User: The target is a DUF559 domain-containing protein from Plesiomonas shigelloides, and the binder is an 86-residue minibinder. How does the starting design sit?

Target sequence: MLVMSEIEARRLLGGQSAIKAKPTSDAKNKKAQERKLRSEVFAQLVGLPKPVSEYVFHPTRKWRLDFAWPEYRLALEIHGGVYSGGRHTRGAGFTEDREKMNEAALLGWTVIEATAEQVRSGKLRGWVERALQRRRIGG

Starting design: QSLYERKLKKAEELAEDLAELEEKEKKLKEIIEEHKKTGKGIKSAEEMEEIEDALEEVEFYIFWDKATLALVKEAIAALEELRAQQ

The two are predicted to dock like this:
């Protein structure tokens, strides 16, 4: 192991800051991935009834569903990025998400949840088509 | 209404919605550009983020309408070809 090679690598990479996590760079990458995933969802749903994005469904809480068809009480939650606007912590964010999903269910919502892989595979489109067919989608 | 007539009406509705969305896009872009030039009009980082999010949403719906309109126009053309064969 050569000590000089490690020192050279640090100089070429801009010193110690290049080794540390760079929150701004990570945030830009997450935003870009979120935008890409959202575009993929839109592309998968073209031709179906137009959803509303970022729908507030609860009478007293500011929870948002990623995509919704309110006339059908049908919604989508997409997991695999920060599309819905980032979580504060894994523990608190996880608990609040469970409360959000339970309250949606109690208010009569059907929420389809999908990962990025399920969007890209076309499984999400298939689930949405089945849900809309049950609810008599317009032509 | 026939399938053909429904598709024609859908195309008209999409074109009207698209025109409204494109006007919103223009206005949002103008607000952002005015702020960049003058430092005025947008009063906080939160307001800038709201405007950028609104612009992004409008651009997604523009994409949606354009893609859907293309599919509807293909369906119309196919139906017109069938009618011409009679």
């Amino acid at each position: 192991m050569l000590v000089m090679s490690e020192i050279e690598a640090r100089r070429l990479l801009g010193g110690q800051s290049a080794i540390k996590a760079k929150p701004t760079s990570d945030a830009k990458n997450k935003k870009a991935q979120e935008r890409k995933l959202r575009s993929e969802v839109f592309a998968q749903l073209v031709g179906l009834p137009k959803p509303v994005s970022e729908y507030v469904f609860h009478p007293t809480r500011k929870w948002r569903l990623d995509f919704a068809w309110p006339e059908y009480r049908l919604a989508l939650e997409i997991h695999g990025g920060v599309y819905s606007g980032g979580r504060h912590t894994r523990g608190a964010g996880f608990t609040e998400d469970r409360e959000k999903m339970n309250e949606a269910a109690l208010l009569g919502w059907t929420v389809i949840e999908a990962t990025a892989e399920q969007v890209r595979s076309g499984k999400l489109r298939g689930w949405v088509e089945r849900a809309l067919q049950r609810r008599r989608i317009g032509g | 209404q026939s399938l053909y007539e429904r598709k024609l009406k859908k195309a008209e509705e999409l074109a009207e919605d698209l025109a409204e969305l494109e006007e919103k896009e223009k206005k949002l872009k103008e607000i952002i550009e005015e702020h960049k030039k003058t430092g005025k009009g947008i009063k906080s980082a939160e307001e800038m983020e709201e405007i950028e999010d609104a612009l992004e949403e409008v651009e997604f719906y523009i994409f949606w309408d354009k893609a859907t309109l293309a599919l509807v126009k293909e369906a119309i053309a196919a139906l017109e070809e069938l009618r011409a064969q009679q």

Expert: It has no reliable placement, so its contacts are unknown. All structures and binding changes here are computed predictions, not observations.

User: What does p.Glu34Lys + p.Phe60Ala do, with one edit in each of the binder's first and second helices?

Expert: The pair is computed to be unfavorable. The binder remains unplaced, so no contact explains why.

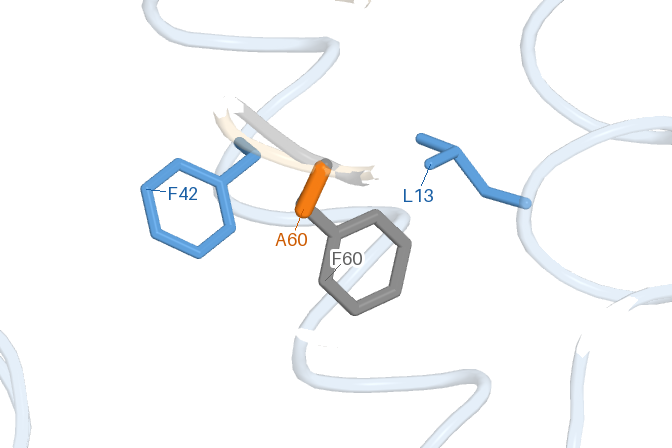
The p.Phe60Ala site near target Leu13 and Phe42, with the old side chain gray, the new orange and target residues blue. Dashes in these pictures mark polar contacts in a single prediction; some don't hold up in repeat predictions, and the text doesn't count them.

User: And p.Glu57Thr, in the second helix?

Expert: Glu57 has no known partner, and computed binding is essentially unchanged. Placement stays uncertain, and the start remains the working design.

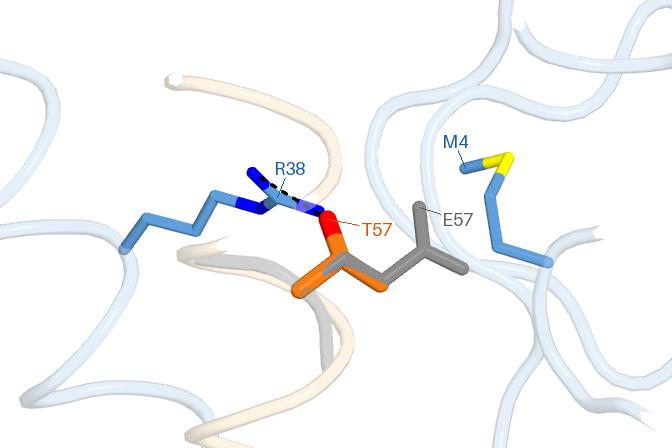
The p.Glu57Thr site near target Met4 and Arg38.

User: What about p.Lys10Gln + p.Phe60Leu?

Expert: Neither old residue has known contacts. Computed binding goes up, and this becomes the working design. Leu60 rests against Ser39 and Phe42 on a target helix, while first-helix Gln10 makes no lasting contact. Leucine may fit better than a rigid ring, though the edits share the credit.

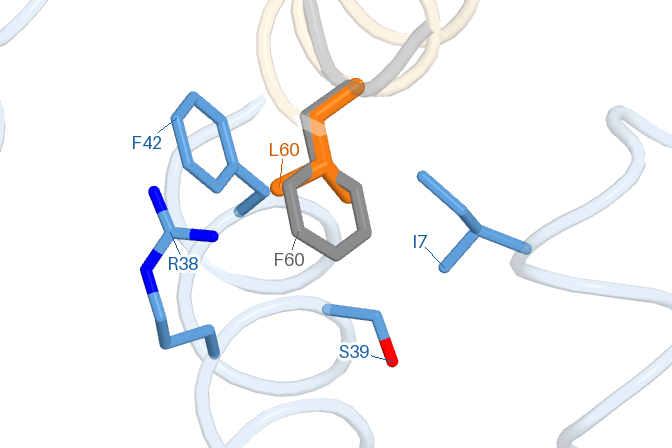
The p.Phe60Leu site with target Ile7, Arg38, Ser39 and Phe42.

User: How does p.Leu60Trp fare against that same Ser39 and Phe42?

Expert: It is computed to be unfavorable. Trp60 hydrogen-bonds to Ser39 and reaches Ala43, but the binder shifts. Its Phe63 loses target Ala43, and its Trp64 loses Leu48 and a hydrogen bond to the Leu45 backbone. The bulky ring probably displaces these neighbors.

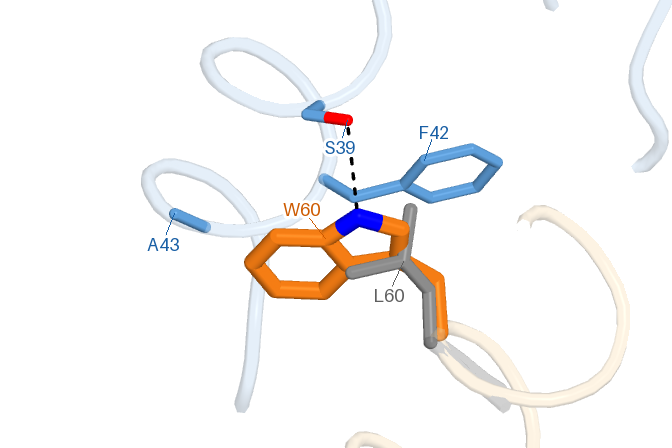
The p.Leu60Trp site with target Ser39, Phe42 and Ala43.

User: First-helix Asp17 forms a salt bridge with Lys50 in a target loop. What happens with p.Asp17Tyr?

Expert: Computed binding goes down sharply, and the binder's position becomes uncertain. Neutral tyrosine cannot form that bridge, which may help anchor the binder.

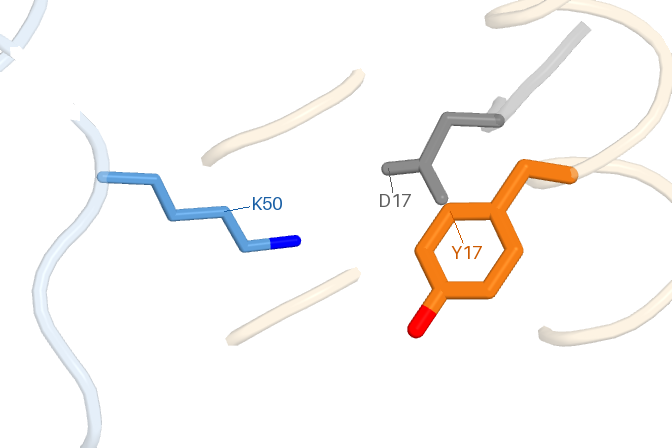
The p.Asp17Tyr site with target Lys50.

User: And p.Glu59Leu + p.Thr68Phe, in the second helix?

Expert: Glu59 has no regular partner, while Thr68 hydrogen-bonds to the backbone of target Gly47. The design is computed to be strongly unfavorable and cannot be placed reliably. Losing threonine's hydroxyl is a plausible cause, but neither edit is isolated.

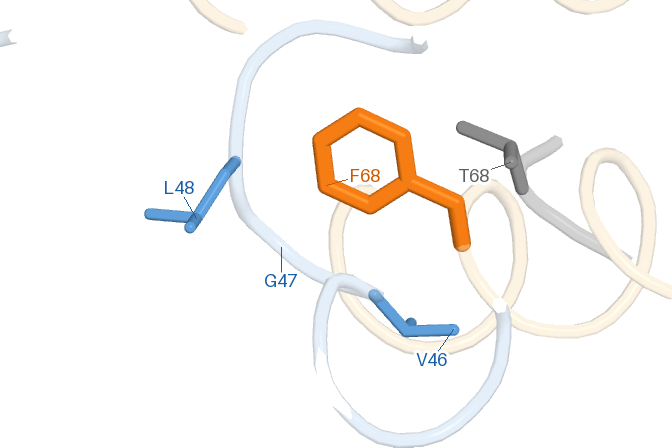
The p.Thr68Phe site with target Val46, Gly47 and Leu48.

User: What does p.Glu25Gln + p.Glu56Arg do?

Expert: First-helix Glu25 makes no consistent contact, while Glu56 lies against target Arg35 in a salt bridge. Computed binding goes up greatly, so both edits enter the working design. Gln25 stays unengaged, and Arg56 lies against Arg35 despite their like charges. The binder shifts: Tyr61 gains a hydrogen bond to target Ser53, while Asp53 loses its bridge to target Lys31 and Trp64 leaves Leu48. The new seating may outweigh those losses.

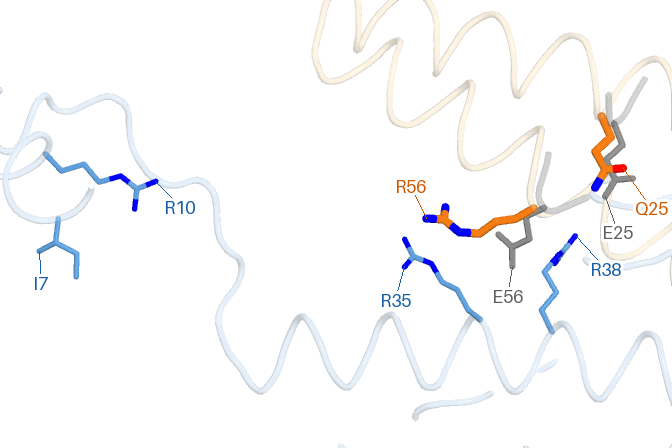
The p.Glu25Gln + p.Glu56Arg edits with target Ile7, Arg10, Arg35 and Arg38.

User: How about p.Tyr61Met + p.Phe63His?

Expert: Tyr61 touches target Phe42 and Lys50, and hydrogen-bonds to Ser53 and the backbone at Pro51 and Ser53. Phe63 covers Ala43. Computed binding goes down steeply, leaving no dependable pose. Methionine lacks tyrosine's ring and hydroxyl, and histidine is more polar than phenylalanine, so either could be responsible.

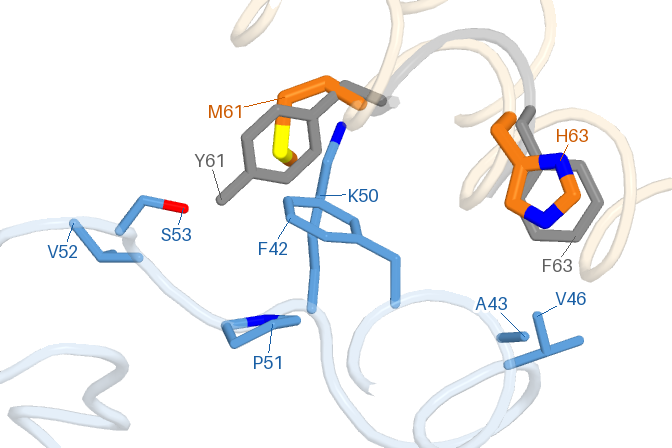
The p.Tyr61Met + p.Phe63His sites with target Phe42, Ala43, Lys50, Pro51 and Ser53.

User: First-helix Glu22 has no lasting target contact. What comes of p.Glu22Lys?

Expert: It is computed to be favorable and joins the working design. Lys22 has no steady partner either, so contacts do not explain the gain.

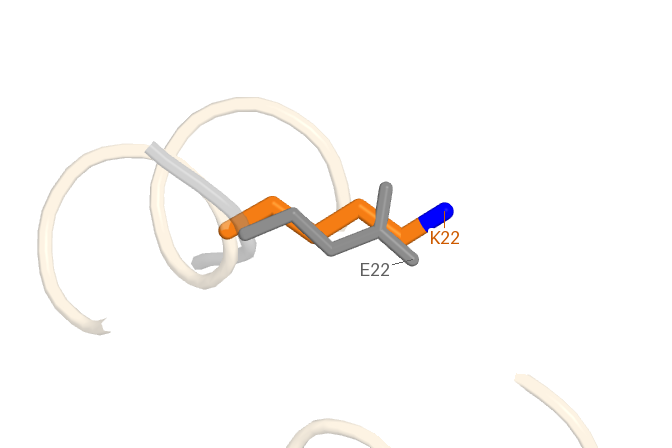
The p.Glu22Lys site, with no target residue close enough to draw.

User: And p.Ala15Ile + p.Arg56Asp?

Expert: First-helix Ala15 is unengaged, and Arg56 lies against target Arg35. The result is a large drop in computed binding. Ile15 finds no partner. Asp56 bridges to Arg35 and binder Asp53 regains Lys31, but Glu57 loses its bridge to target Arg38 and Tyr61 loses a hydrogen bond to Ser53. That trade may be costly.

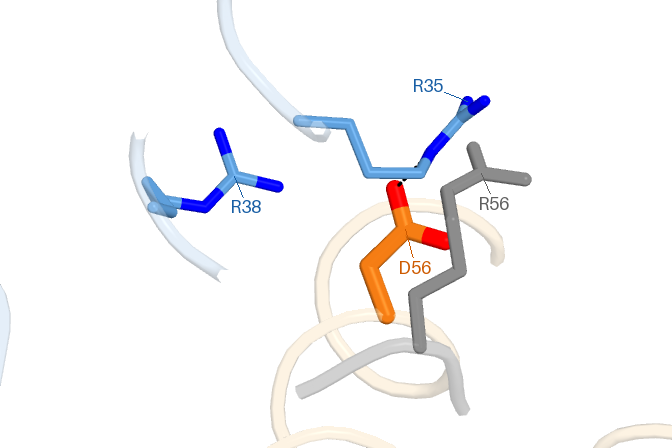
The p.Arg56Asp site with target Arg35 and Arg38.

User: What about p.Glu23Ala + p.Leu60Phe?

Expert: First-helix Glu23 has no regular contact, while Leu60 now nestles against target Arg38, Ser39 and Phe42. The pair is computed to be highly unfavorable, and placement becomes unreliable. Crowding at position 60 is possible, but this design cannot separate the edits.

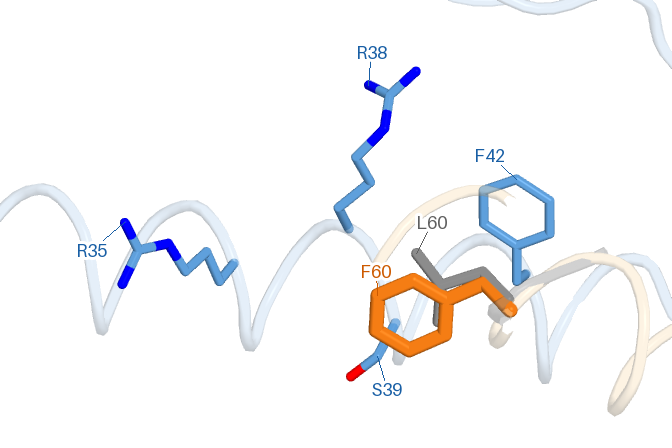
The p.Leu60Phe site with target Arg35, Arg38, Ser39 and Phe42.

User: What does p.Leu60Phe do alone at that patch?

Expert: Computed binding goes down sharply, again without a trustworthy pose, so this edit suffices for the loss. Together with the tryptophan result, it suggests the patch suits a branched aliphatic side chain better than a ring.

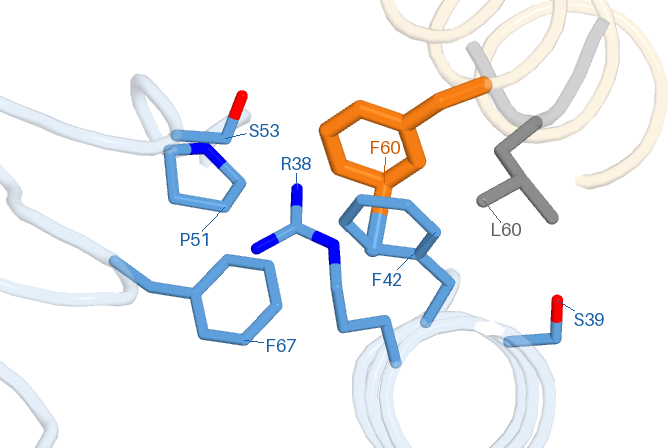
The p.Leu60Phe site with nearby target residues, including Arg38, Ser39 and Phe42.

User: And p.Val58Thr, at a second-helix position with no steady target contact?

Expert: Computed binding holds about level, and the edit is not kept. Thr58 is similar in shape and also unengaged, which may explain the tolerance.

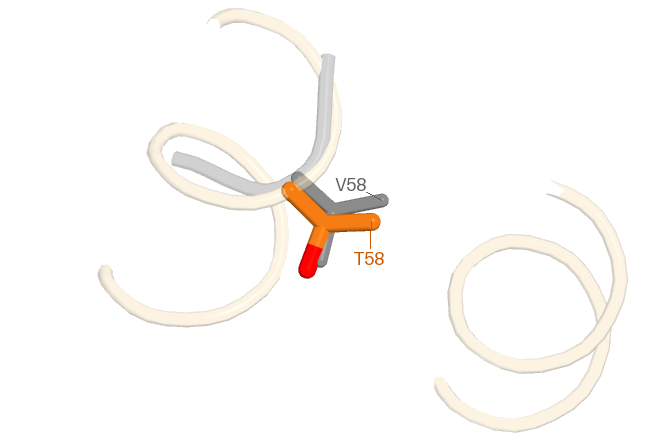
The p.Val58Thr site, with no target residue close enough to draw.

User: How does p.Arg56Asp + p.Leu60Phe fare?

Expert: Arg56 meets target Arg35, and Leu60 meets Arg38, Ser39 and Phe42. The combination is computed to be very unfavorable. Phe60 keeps leucine's partners and adds Arg35, while Asp56 and Asp53 bridge to target Arg35 and Lys31, respectively. However, Trp64 loses its hydrogen bond to the Leu45 backbone, perhaps reflecting poorer seating along the loop.

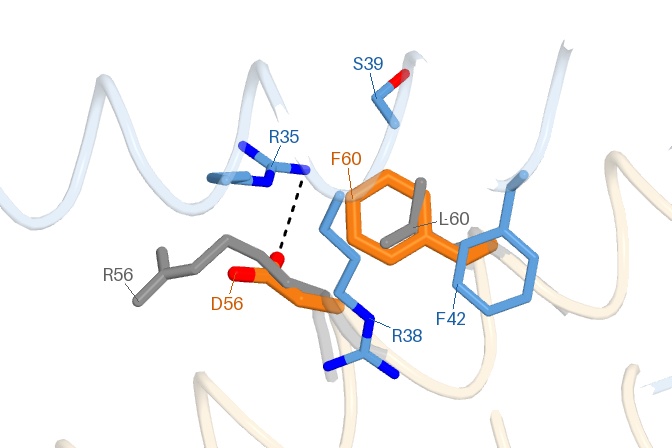
The p.Arg56Asp + p.Leu60Phe sites with target Arg35, Arg38, Ser39 and Phe42.

User: And p.Arg56Asp by itself, opposite Arg35?

Expert: Computed binding goes down a long way. The bridges to target Arg35 and Lys31 form again, while Tyr61 loses a hydrogen bond to Ser53. Both acids tried at position 56 come with those bridges and poorer predictions, so they may favor a less suitable seating than arginine does.

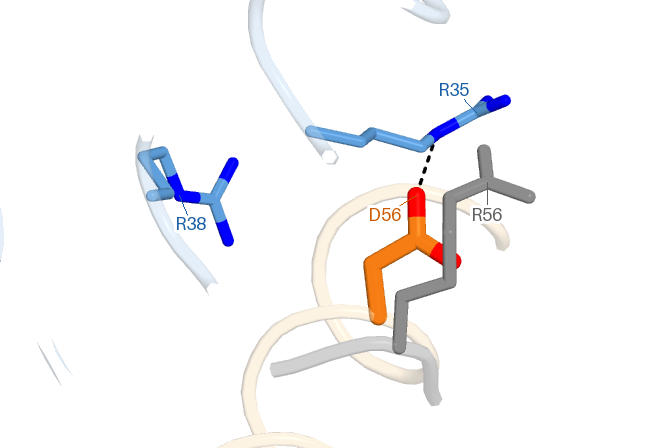
The p.Arg56Asp site with target Arg35 and Arg38.

User: What happens with p.Leu60Phe + p.Lys73Arg?

Expert: Leu60 occupies the patch beside target Phe42, while Lys73, farther along the second helix, has no lasting partner. This design is computed to be strongly unfavorable, with no settled pose. The phenylalanine alone could account for that.

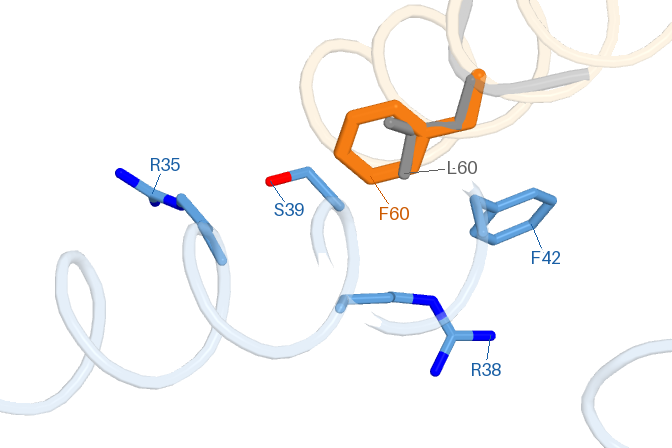
The p.Leu60Phe site with target Arg35, Arg38, Ser39 and Phe42.

User: And p.Trp64Met + p.Asp65Trp?

Expert: Trp64 contacts target Phe42, Leu45, Val46, Pro49, Lys50 and Pro51, and hydrogen-bonds to the Leu45 backbone. Asp65 only grazes Lys50. Computed binding goes down heavily, and the binder cannot be placed with confidence. Methionine probably cannot replace the broad ring and its hydrogen bond, though the added bulk at position 65 may also contribute.

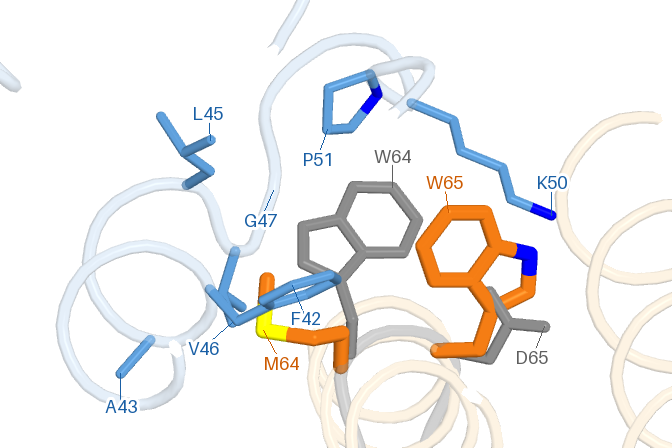
The p.Trp64Met + p.Asp65Trp sites with target residues including Phe42, Leu45, Val46, Lys50 and Pro51.

User: Which design comes out best?

Expert: The one carrying p.Lys10Gln + p.Glu22Lys + p.Glu25Gln + p.Glu56Arg + p.Phe60Leu. Its computed binding is far above the start's, and its interface is confidently predicted.

Final design: QSLYERKLKQAEELAEDLAELKEKQKKLKEIIEEHKKTGKGIKSAEEMEEIEDALREVELYIFWDKATLALVKEAIAALEELRAQQ

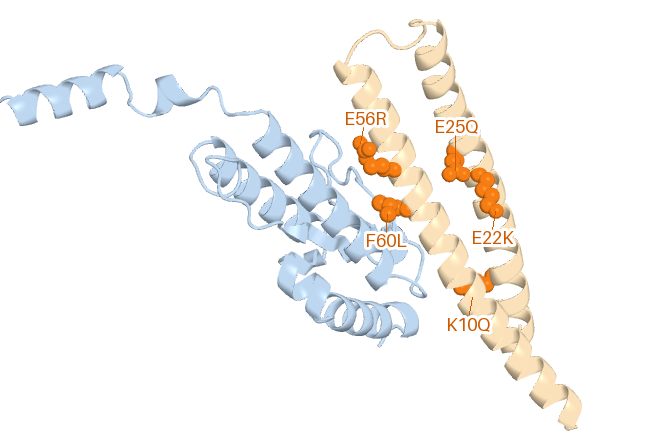
The final complex, with the target pale blue, the binder pale orange and side chains differing from the start as orange spheres.

User: What does this target want from a binder?

Expert: The predictions favor a helix laid across the target's Lys31 to Leu45 helical stretch and the following loop. Binder Leu60, Tyr61 and Trp64 surround target Phe42, with Phe63 and Ala67 covering Val46. Position 60 suits leucine, while 61 and 64 appear to suit aromatics that also hydrogen-bond to the backbone. A small hydroxyl side chain at 68 meets Gly47, although the evidence for 61, 63, 64 and 68 comes from paired edits.

Around this core, acidic Asp17, Glu49 and Glu57 pair with target Lys50, Lys31 and Arg38, respectively, and only Asp17 is supported by a single edit. Position 56 favors arginine despite facing Arg35. The predictions argue against aromatic rings at 60, aspartate at 56, tyrosine at 17, and assuming that an extra salt bridge improves a design.